Mutating a minibinder against a Flavobacteriales DUF6265 protein

A methionine lies among the strands of this site, with nonpolar and aromatic side chains nearby and charged ones around them. The site belongs to a DUF6265 domain-containing protein from a Flavobacteriales bacterium, and the binder was a 64-residue minibinder. Nothing was measured in a lab: every structure and every effect described here was a computer prediction.

Target sequence (possibly one domain of the protein): MKRFALLCSICLLATACSQKPTVTIADLDWIIGTRSSQQDQMLIYESWSKTSDELLTGKSYYTENGDTMLLETIEIKQIDGELFYCPAVSNQNEGKAIEFKLTSKNPNELVFENPKHDFPKKIVYIQEGNNINAWIEGDGKKISFYMSTIN

Starting binder: EEYVVDLSEATEEERRKFAFLLRAVLRAAERRGIRTAEEFVDLLREYGYRFPLRRLFDRFVKPR

This is the structural model for those sequences.
Amino acid sequence: MKRFALLCSICLLATACSQKPTVTIADLDWIIGTRSSQQDQMLIYESWSKTSDELLTGKSYYTENGDTMLLETIEIKQIDGELFYCPAVSNQNEGKAIEFKLTSKNPNELVFENPKHDFPKKIVYIQEGNNINAWIEGDGKKISFYMSTIN
Amino acid sequence: EEYVVDLSEATEEERRKFAFLLRAVLRAAERRGIRTAEEFVDLLREYGYRFPLRRLFDRFVKPR
Repeated sequence: MKRFALLCSICLLATACSQKPTVTIADLDWIIGTRSSQQDQMLIYESWSKTSDELLTGKSYYTENGDTMLLETIEIKQIDGELFYCPAVSNQNEGKAIEFKLTSKNPNELVFENPKHDFPKKIVYIQEGNNINAWIEGDGKKISFYMSTIN
Repeated sequence: EEYVVDLSEATEEERRKFAFLLRAVLRAAERRGIRTAEEFVDLLREYGYRFPLRRLFDRFVKPR
């Protein structure tokens, strides 16, 4: 009876059995690449690369007169099986990293949270083909951006 | 509430990034029809989050 019920559950849970219990850097190749976000009348670029099996590195920048002007570096890093989104604010100031912990389970719909941060408290990245639908939010405020691939 | 912008101790890189932030905000303020200093500072704060320049806003835009 128990073994028969398990086999029936396997048929219904085929998709669930294919889902990983924990999102890892290996699941996030869809983030790699260079995209632009139209912010009013300005283009902001965000470029991601895989630095190791446990680290993605991102850069936010704009271009002016053929020059690249860095705004921020970002890391998505895996520590003891957990994923963290870390804007690299420490590169310029006090050396303290602000970390947002992954709380979502779908590797194509990432929700990173830090409820103790003043703003944002959440950072969301959703895969849409080669594009990323992203936003930040907290305390009833939401700032949306959409990242389109540069082909 | 009143705010002052003081860049007297800013590095060249900080001045450049703050100028970028200001250009973006001024374009948005004009397009949105923003009329008050409070609305302008709120927009400047929002764009500090968008362009991850929050620390430049916190350091150089101060309430009186």

At the start, F20 in the binder's first helix lay against that methionine, target M42, and against target Y62 and L71. Binder R23 and R31 formed salt bridges with target E64 and D40. The second helix reached target I44, F119 and I143, and the third met target L71. Each round was compared with the baseline, the best design up to that point. All mutations were in the binder.

Round 1 made F51L, and predicted affinity rose. In the second helix, the phenylalanine had rested on target I44, whereas the leucine reached both I44 and M42. A smaller, branched side chain probably fitted these nonpolar neighbors better than a flat ring. L51 entered the baseline.

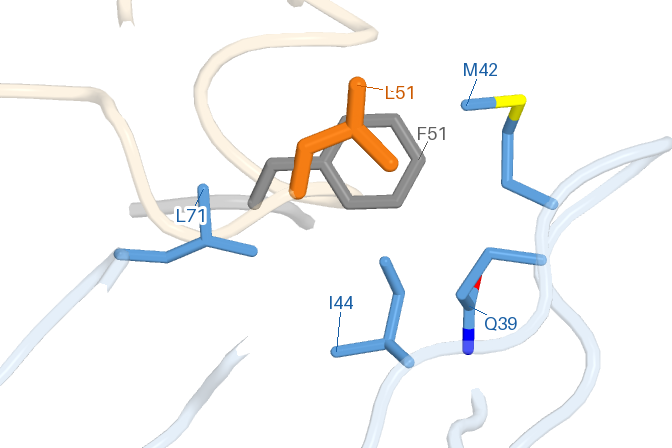
F51L near target Q39, M42, I44 and L71, with the old side chain gray, the new one orange and target residues blue. Here and below, any dashes link polar atoms that lie close in one sampled model; the discussion ignores those that don't recur across predictions.

Round 2 combined R27A+P52G+R55D, and predicted binding was stronger. Binder R27 had only grazed target M42, and alanine made no lasting contact. In the loop before the third helix, glycine replaced proline's packing on target E72 with light contact to L71 and E72. Position 55 gave up packing and a backbone hydrogen bond at target A88 for a hydrogen bond to N91. The new bond or a more flexible loop could have helped, but the effects were not separated. All three mutations were kept.

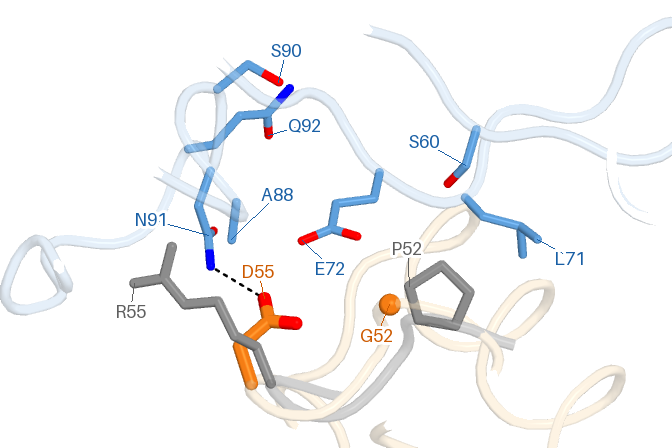
R55D and P52G near target L71, E72, A88 and N91.

With F20R in round 3, predicted affinity fell sharply. Binder F20 had covered target M42, I44, Y62 and L71, and the arginine variant could not be placed reliably on the target. Putting a charge against this largely nonpolar patch would likely cost both the ring's packing and the arginine's hydration. F20 stayed.

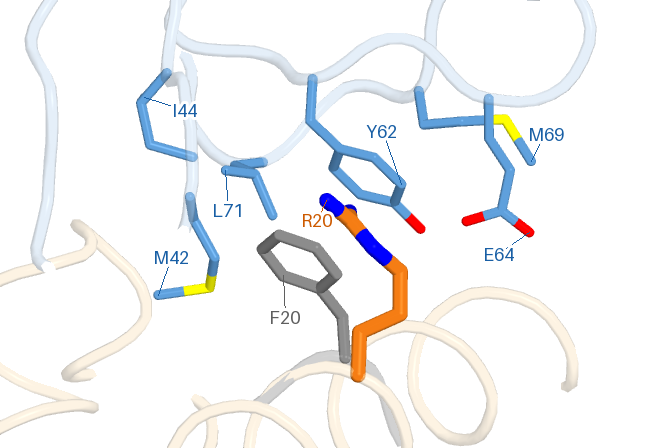
F20R laid onto the earlier design's pose, near target M42, I44, Y62 and L71.

A24L, in round 4, strengthened predicted binding. One helical turn beyond binder F20, alanine had touched target M42, and leucine extended to Q39 as well. The binder also shifted. Its R16 gained hydrogen bonds with target Y62 and E64 and a salt bridge to E64, while its K17 and F20 left target L71. The gain may have come from the extra nonpolar bulk, the new seating or both. L24 was carried forward.

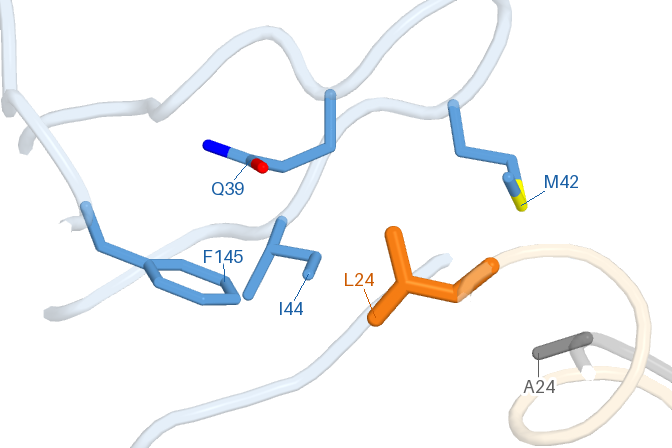
A24L near target Q39, M42, I44 and F145.

Round 5 tried R23H, and predicted affinity fell. Binder R23 had both packed on target M42 and formed a salt bridge with E64. Histidine, shorter and mostly neutral, kept only the packing, which suggested that the charge pair mattered. The arginine was retained.

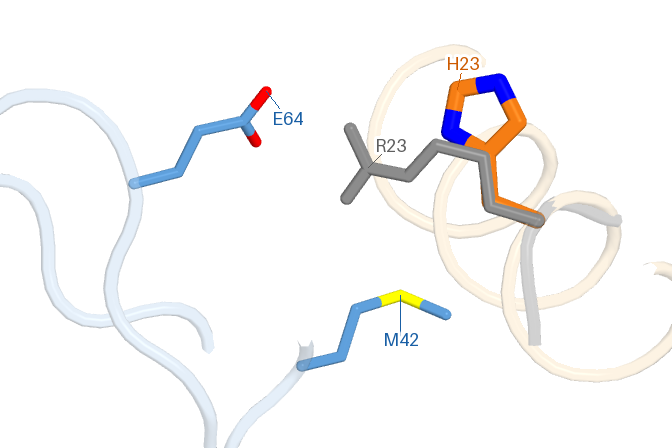
R23H near target M42 and E64.

Predicted binding was much weaker after L43N in round 6. This second-helix leucine had merely brushed target I143, and asparagine made no stable contact. So small a change at the interface did not explain the loss. Asparagine is polar and a poor helix former, so it may have unsettled the binder itself. L43 remained.

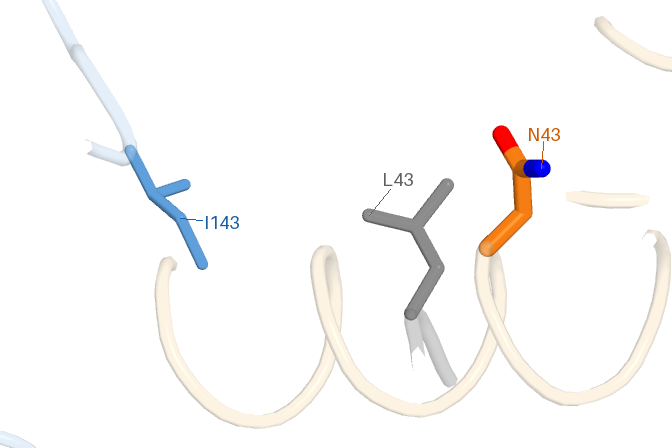
L43N near target I143.

Round 7 introduced D55L, and predicted affinity dropped steeply. Binder D55 by then only skimmed target N91. Leucine found no steady partner, although binder L51 gained packing on target I44. A nonpolar side chain may have suited this polar edge poorly, but the contacts left the size of the drop unexplained. The baseline kept D55.

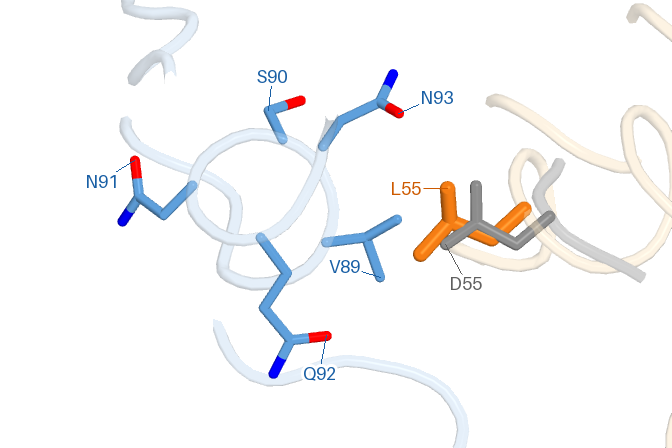
D55L near target S90, N91, Q92 and N93.

Round 8 brought K17L+L43I+Y47M, and predicted binding was far weaker. In the baseline, binder K17 packed on target M69 and hydrogen-bonded to the L70 backbone, binder L43 grazed target I143, and binder Y47 lay on target I143 and F145. The variant had no dependable pose. It removed both a hydrogen-bond donor and an aromatic ring, and this round could not apportion the damage. None of the mutations was kept.

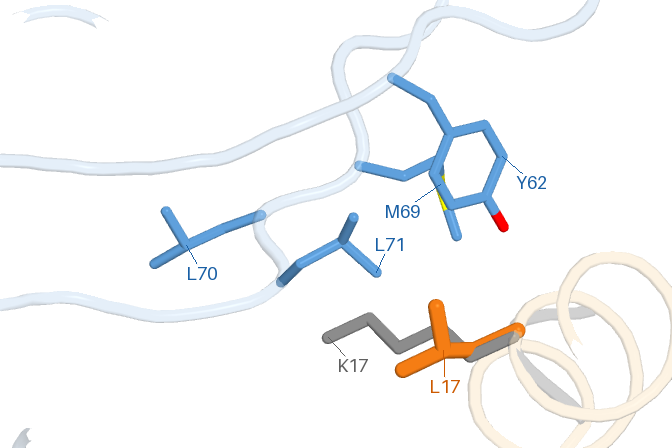
K17L laid onto the earlier design's pose, near target Y62, M69, L70 and L71.

In round 9, L24M+L51F+G52P lowered predicted affinity. Methionine lost the hold that binder L24 had on target Q39 and M42. The restored phenylalanine at 51 packed on target Q39, M42 and I44 instead of F145, and the restored proline returned to target E72. The binder slid back toward its earlier seating, with its K17 and F20 on target L71 and its R16 no longer bonded to target Y62 or E64. This was consistent with the shifted pose being preferred, without singling out one mutation. The baseline stood.

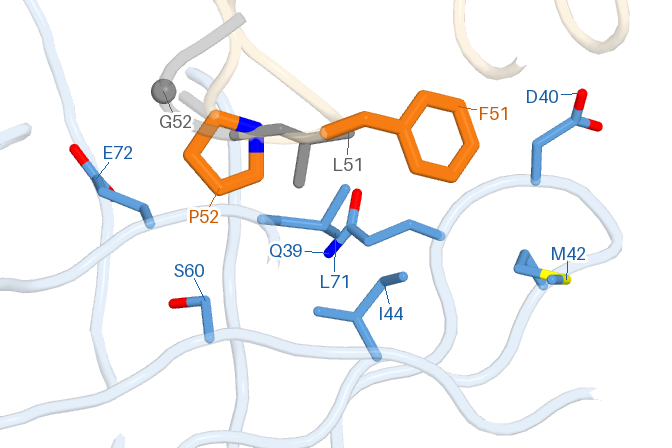
L51F and G52P near target Q39, M42, I44 and E72.

R16E+L24H+L53I followed in round 10, with a large fall in predicted affinity. Binder R16 had made salt bridges to target E64 and D67, hydrogen-bonded with Y62 and E64, and packed on D67 and M69. Glutamate barely reached target Y62 and M69. Histidine at 24 kept target M42 but lost Q39, isoleucine at 53 loosened from target L71, and the pose moved. Reversing a charge beside acidic residues was a plausible cause, though it was not tested alone. The set was discarded.

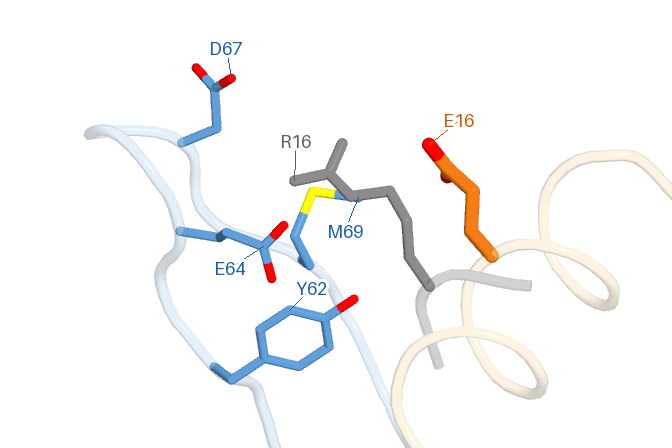
R16E near target Y62, E64, D67 and M69.

Round 11 made E46R+L51M+D55E, and predicted binding weakened greatly. Binder E46 had paired with target K141 and packed on F119, K141 and I143. Arginine lost the salt bridge and the I143 contact, leaving a positive side chain against the lysine. Methionine at 51 traded packing on target F145 for glancing contacts with I44, L71 and E72, and glutamate at 55 came close to target E94. Binder R16 also lost its bonds to target E64. Either like-charge pairing could have contributed, and the baseline was unchanged.

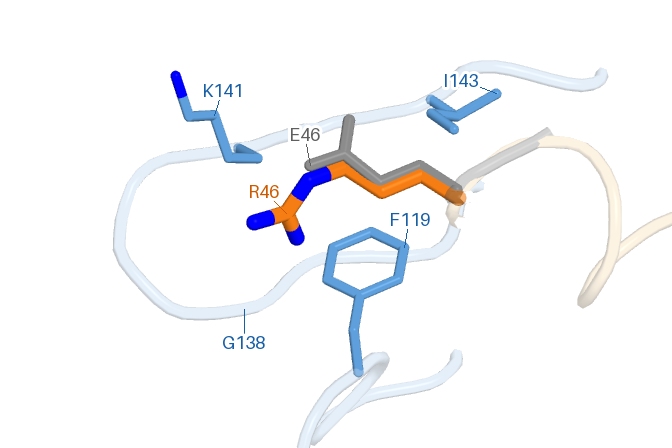
E46R near target F119, G138, K141 and I143.

Predicted affinity rose with E46D in round 12. Aspartate kept the salt bridge to target K141 and the packing on F119 and K141, but no longer reached I143. Binder Y49 also came off target F119. Lost contacts were no obvious explanation for a gain, though the shorter acid may have held the lysine while keeping its charge away from the nonpolar isoleucine. D46 joined the baseline.

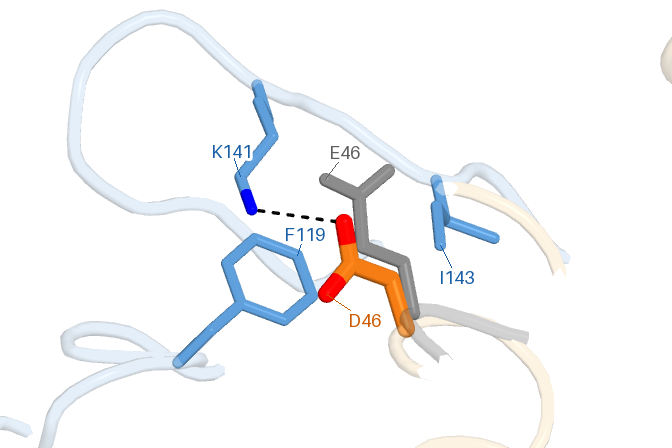
E46D near target F119, K141 and I143.

Round 13 tested K17L alone, and predicted binding was much weaker. No reliable pose emerged. Binder K17 had laid its chain on target M69 and hydrogen-bonded to the L70 backbone. Leucine could offer a nonpolar surface but no side-chain donor, so the polar tip was probably important. This mutation could have been enough to account for round 8, leaving its companions there unjudged. K17 stayed.

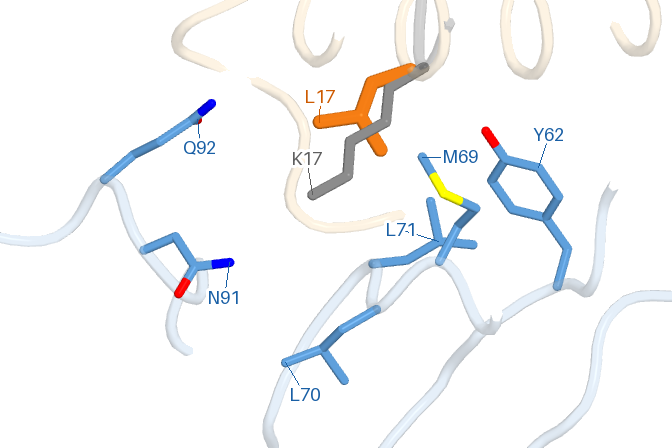
K17L laid onto the earlier design's pose, near target M69, L70 and L71.

In round 14, Y49D sent predicted affinity far down. Binder Y49 had been lying against target H117 and P120, and the aspartate variant gave no trustworthy placement. In this background, losing the ring or adding an acid near binder D46 may have disturbed that end of the second helix. The mutation was not adopted in this round.

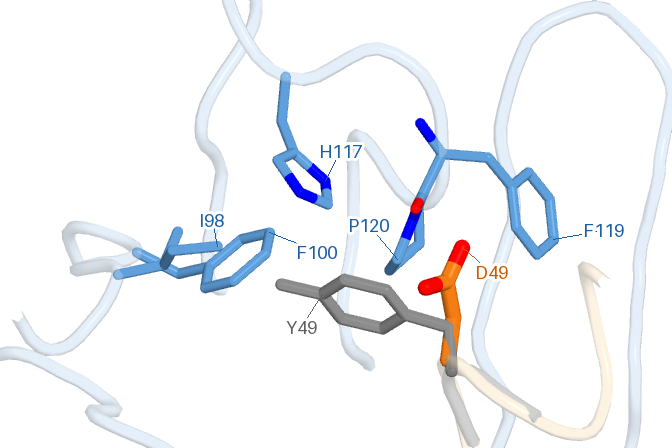
Y49D laid onto the earlier design's pose, near target H117, F119 and P120.

A37T, in round 15, left predicted binding about the same. Neither side chain at this second-helix position made steady contact with the target, which fitted the neutral result. The baseline kept alanine.

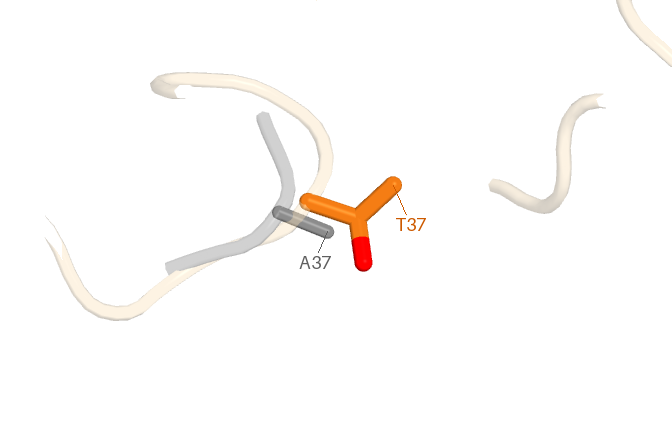
A37T, with no target residue close enough to be drawn.

Round 16 combined D42E+Y49D+R50A, and predicted binding was stronger. Binder D42 had made no lasting contact, but the longer glutamate formed a salt bridge with target K141. Aspartate at 49 gave up target H117 and P120 and only brushed E72 and F119. Binder R50 had packed on target I136 and F145 and had a salt bridge to target E46, whereas alanine kept just the F145 contact. Binder L51 regained target I44, and binder Y47 left target F145.

Y49D had been very costly alone, so its effect evidently depended on its companions. The added charge pair or the removal of a bulky arginine may have compensated, but neither was isolated. All three were carried forward.

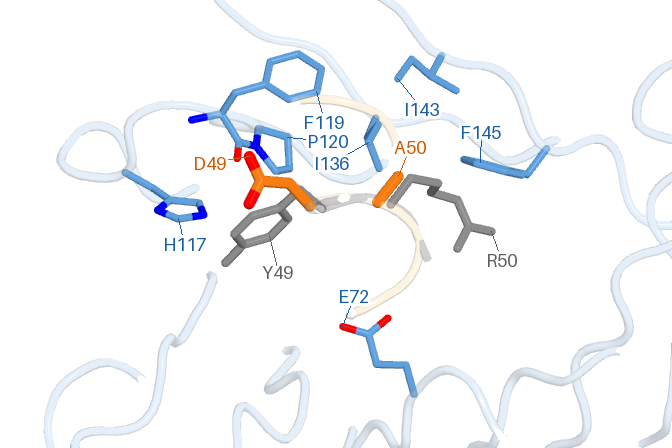
Y49D and R50A near target H117, F119, P120, I136 and F145.

With L53V in round 17, predicted affinity fell a long way. Binder L53 had packed on target L71, and the valine variant could not be positioned with confidence. Valine is shorter and branches close to the backbone, so it may have reached poorly or strained the third helix. Isoleucine, which branches the same way, had also made only slight contact in round 10. L53 was kept.

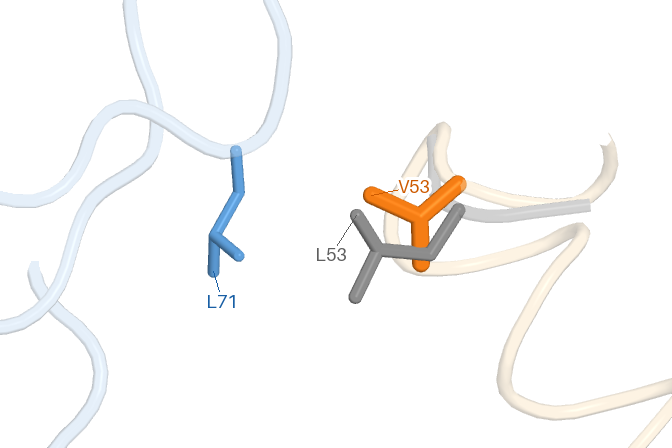
L53V laid onto the earlier design's pose, near target L71.

The best design overall was the one from round 16, carrying A24L+R27A+D42E+E46D+Y49D+R50A+F51L+P52G+R55D. Its modelled interface was confident, and its predicted binding was far stronger than that of the starting binder.

Final binder: EEYVVDLSEATEEERRKFAFLLRLVLAAAERRGIRTAEEFVELLRDYGDALGLRDLFDRFVKPR

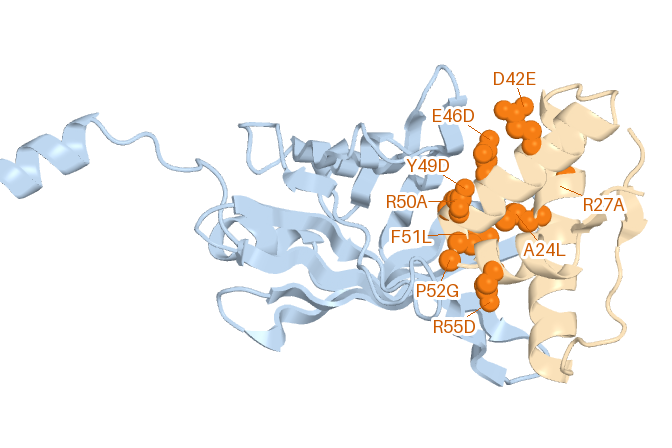
The final complex, with the target pale blue, the binder pale orange and side chains that differ from the start as orange spheres.

The predictions favored a nonpolar center on the binder: phenylalanine at 20 over target M42, I44 and Y62, leucine at 24 against target Q39 and M42, leucine at 51 on target I44 and F145, and leucine at 53 on target L71. Around it they favored matched polar partners. Binder R16 and R23 served the acidic edge at target E64 and D67, and binder K17 bonded to the target L70 backbone. Target K141 was met by acids at binder 42 and 46, with aspartate preferred over glutamate at 46. Binder R31 on target D40 and binder Y47 on target I143 were also part of the final interface, though neither was tested alone.

The predictions argued against arginine at binder 20, histidine at 23, leucine at 17 or 55, asparagine at 43 and valine at 53. Charge reversals at 16 and 46 looked unfavorable too, on the weaker evidence of combined mutations. Aspartate at 49 was favored only in the company of D42E+R50A, and should not be assumed to work without them.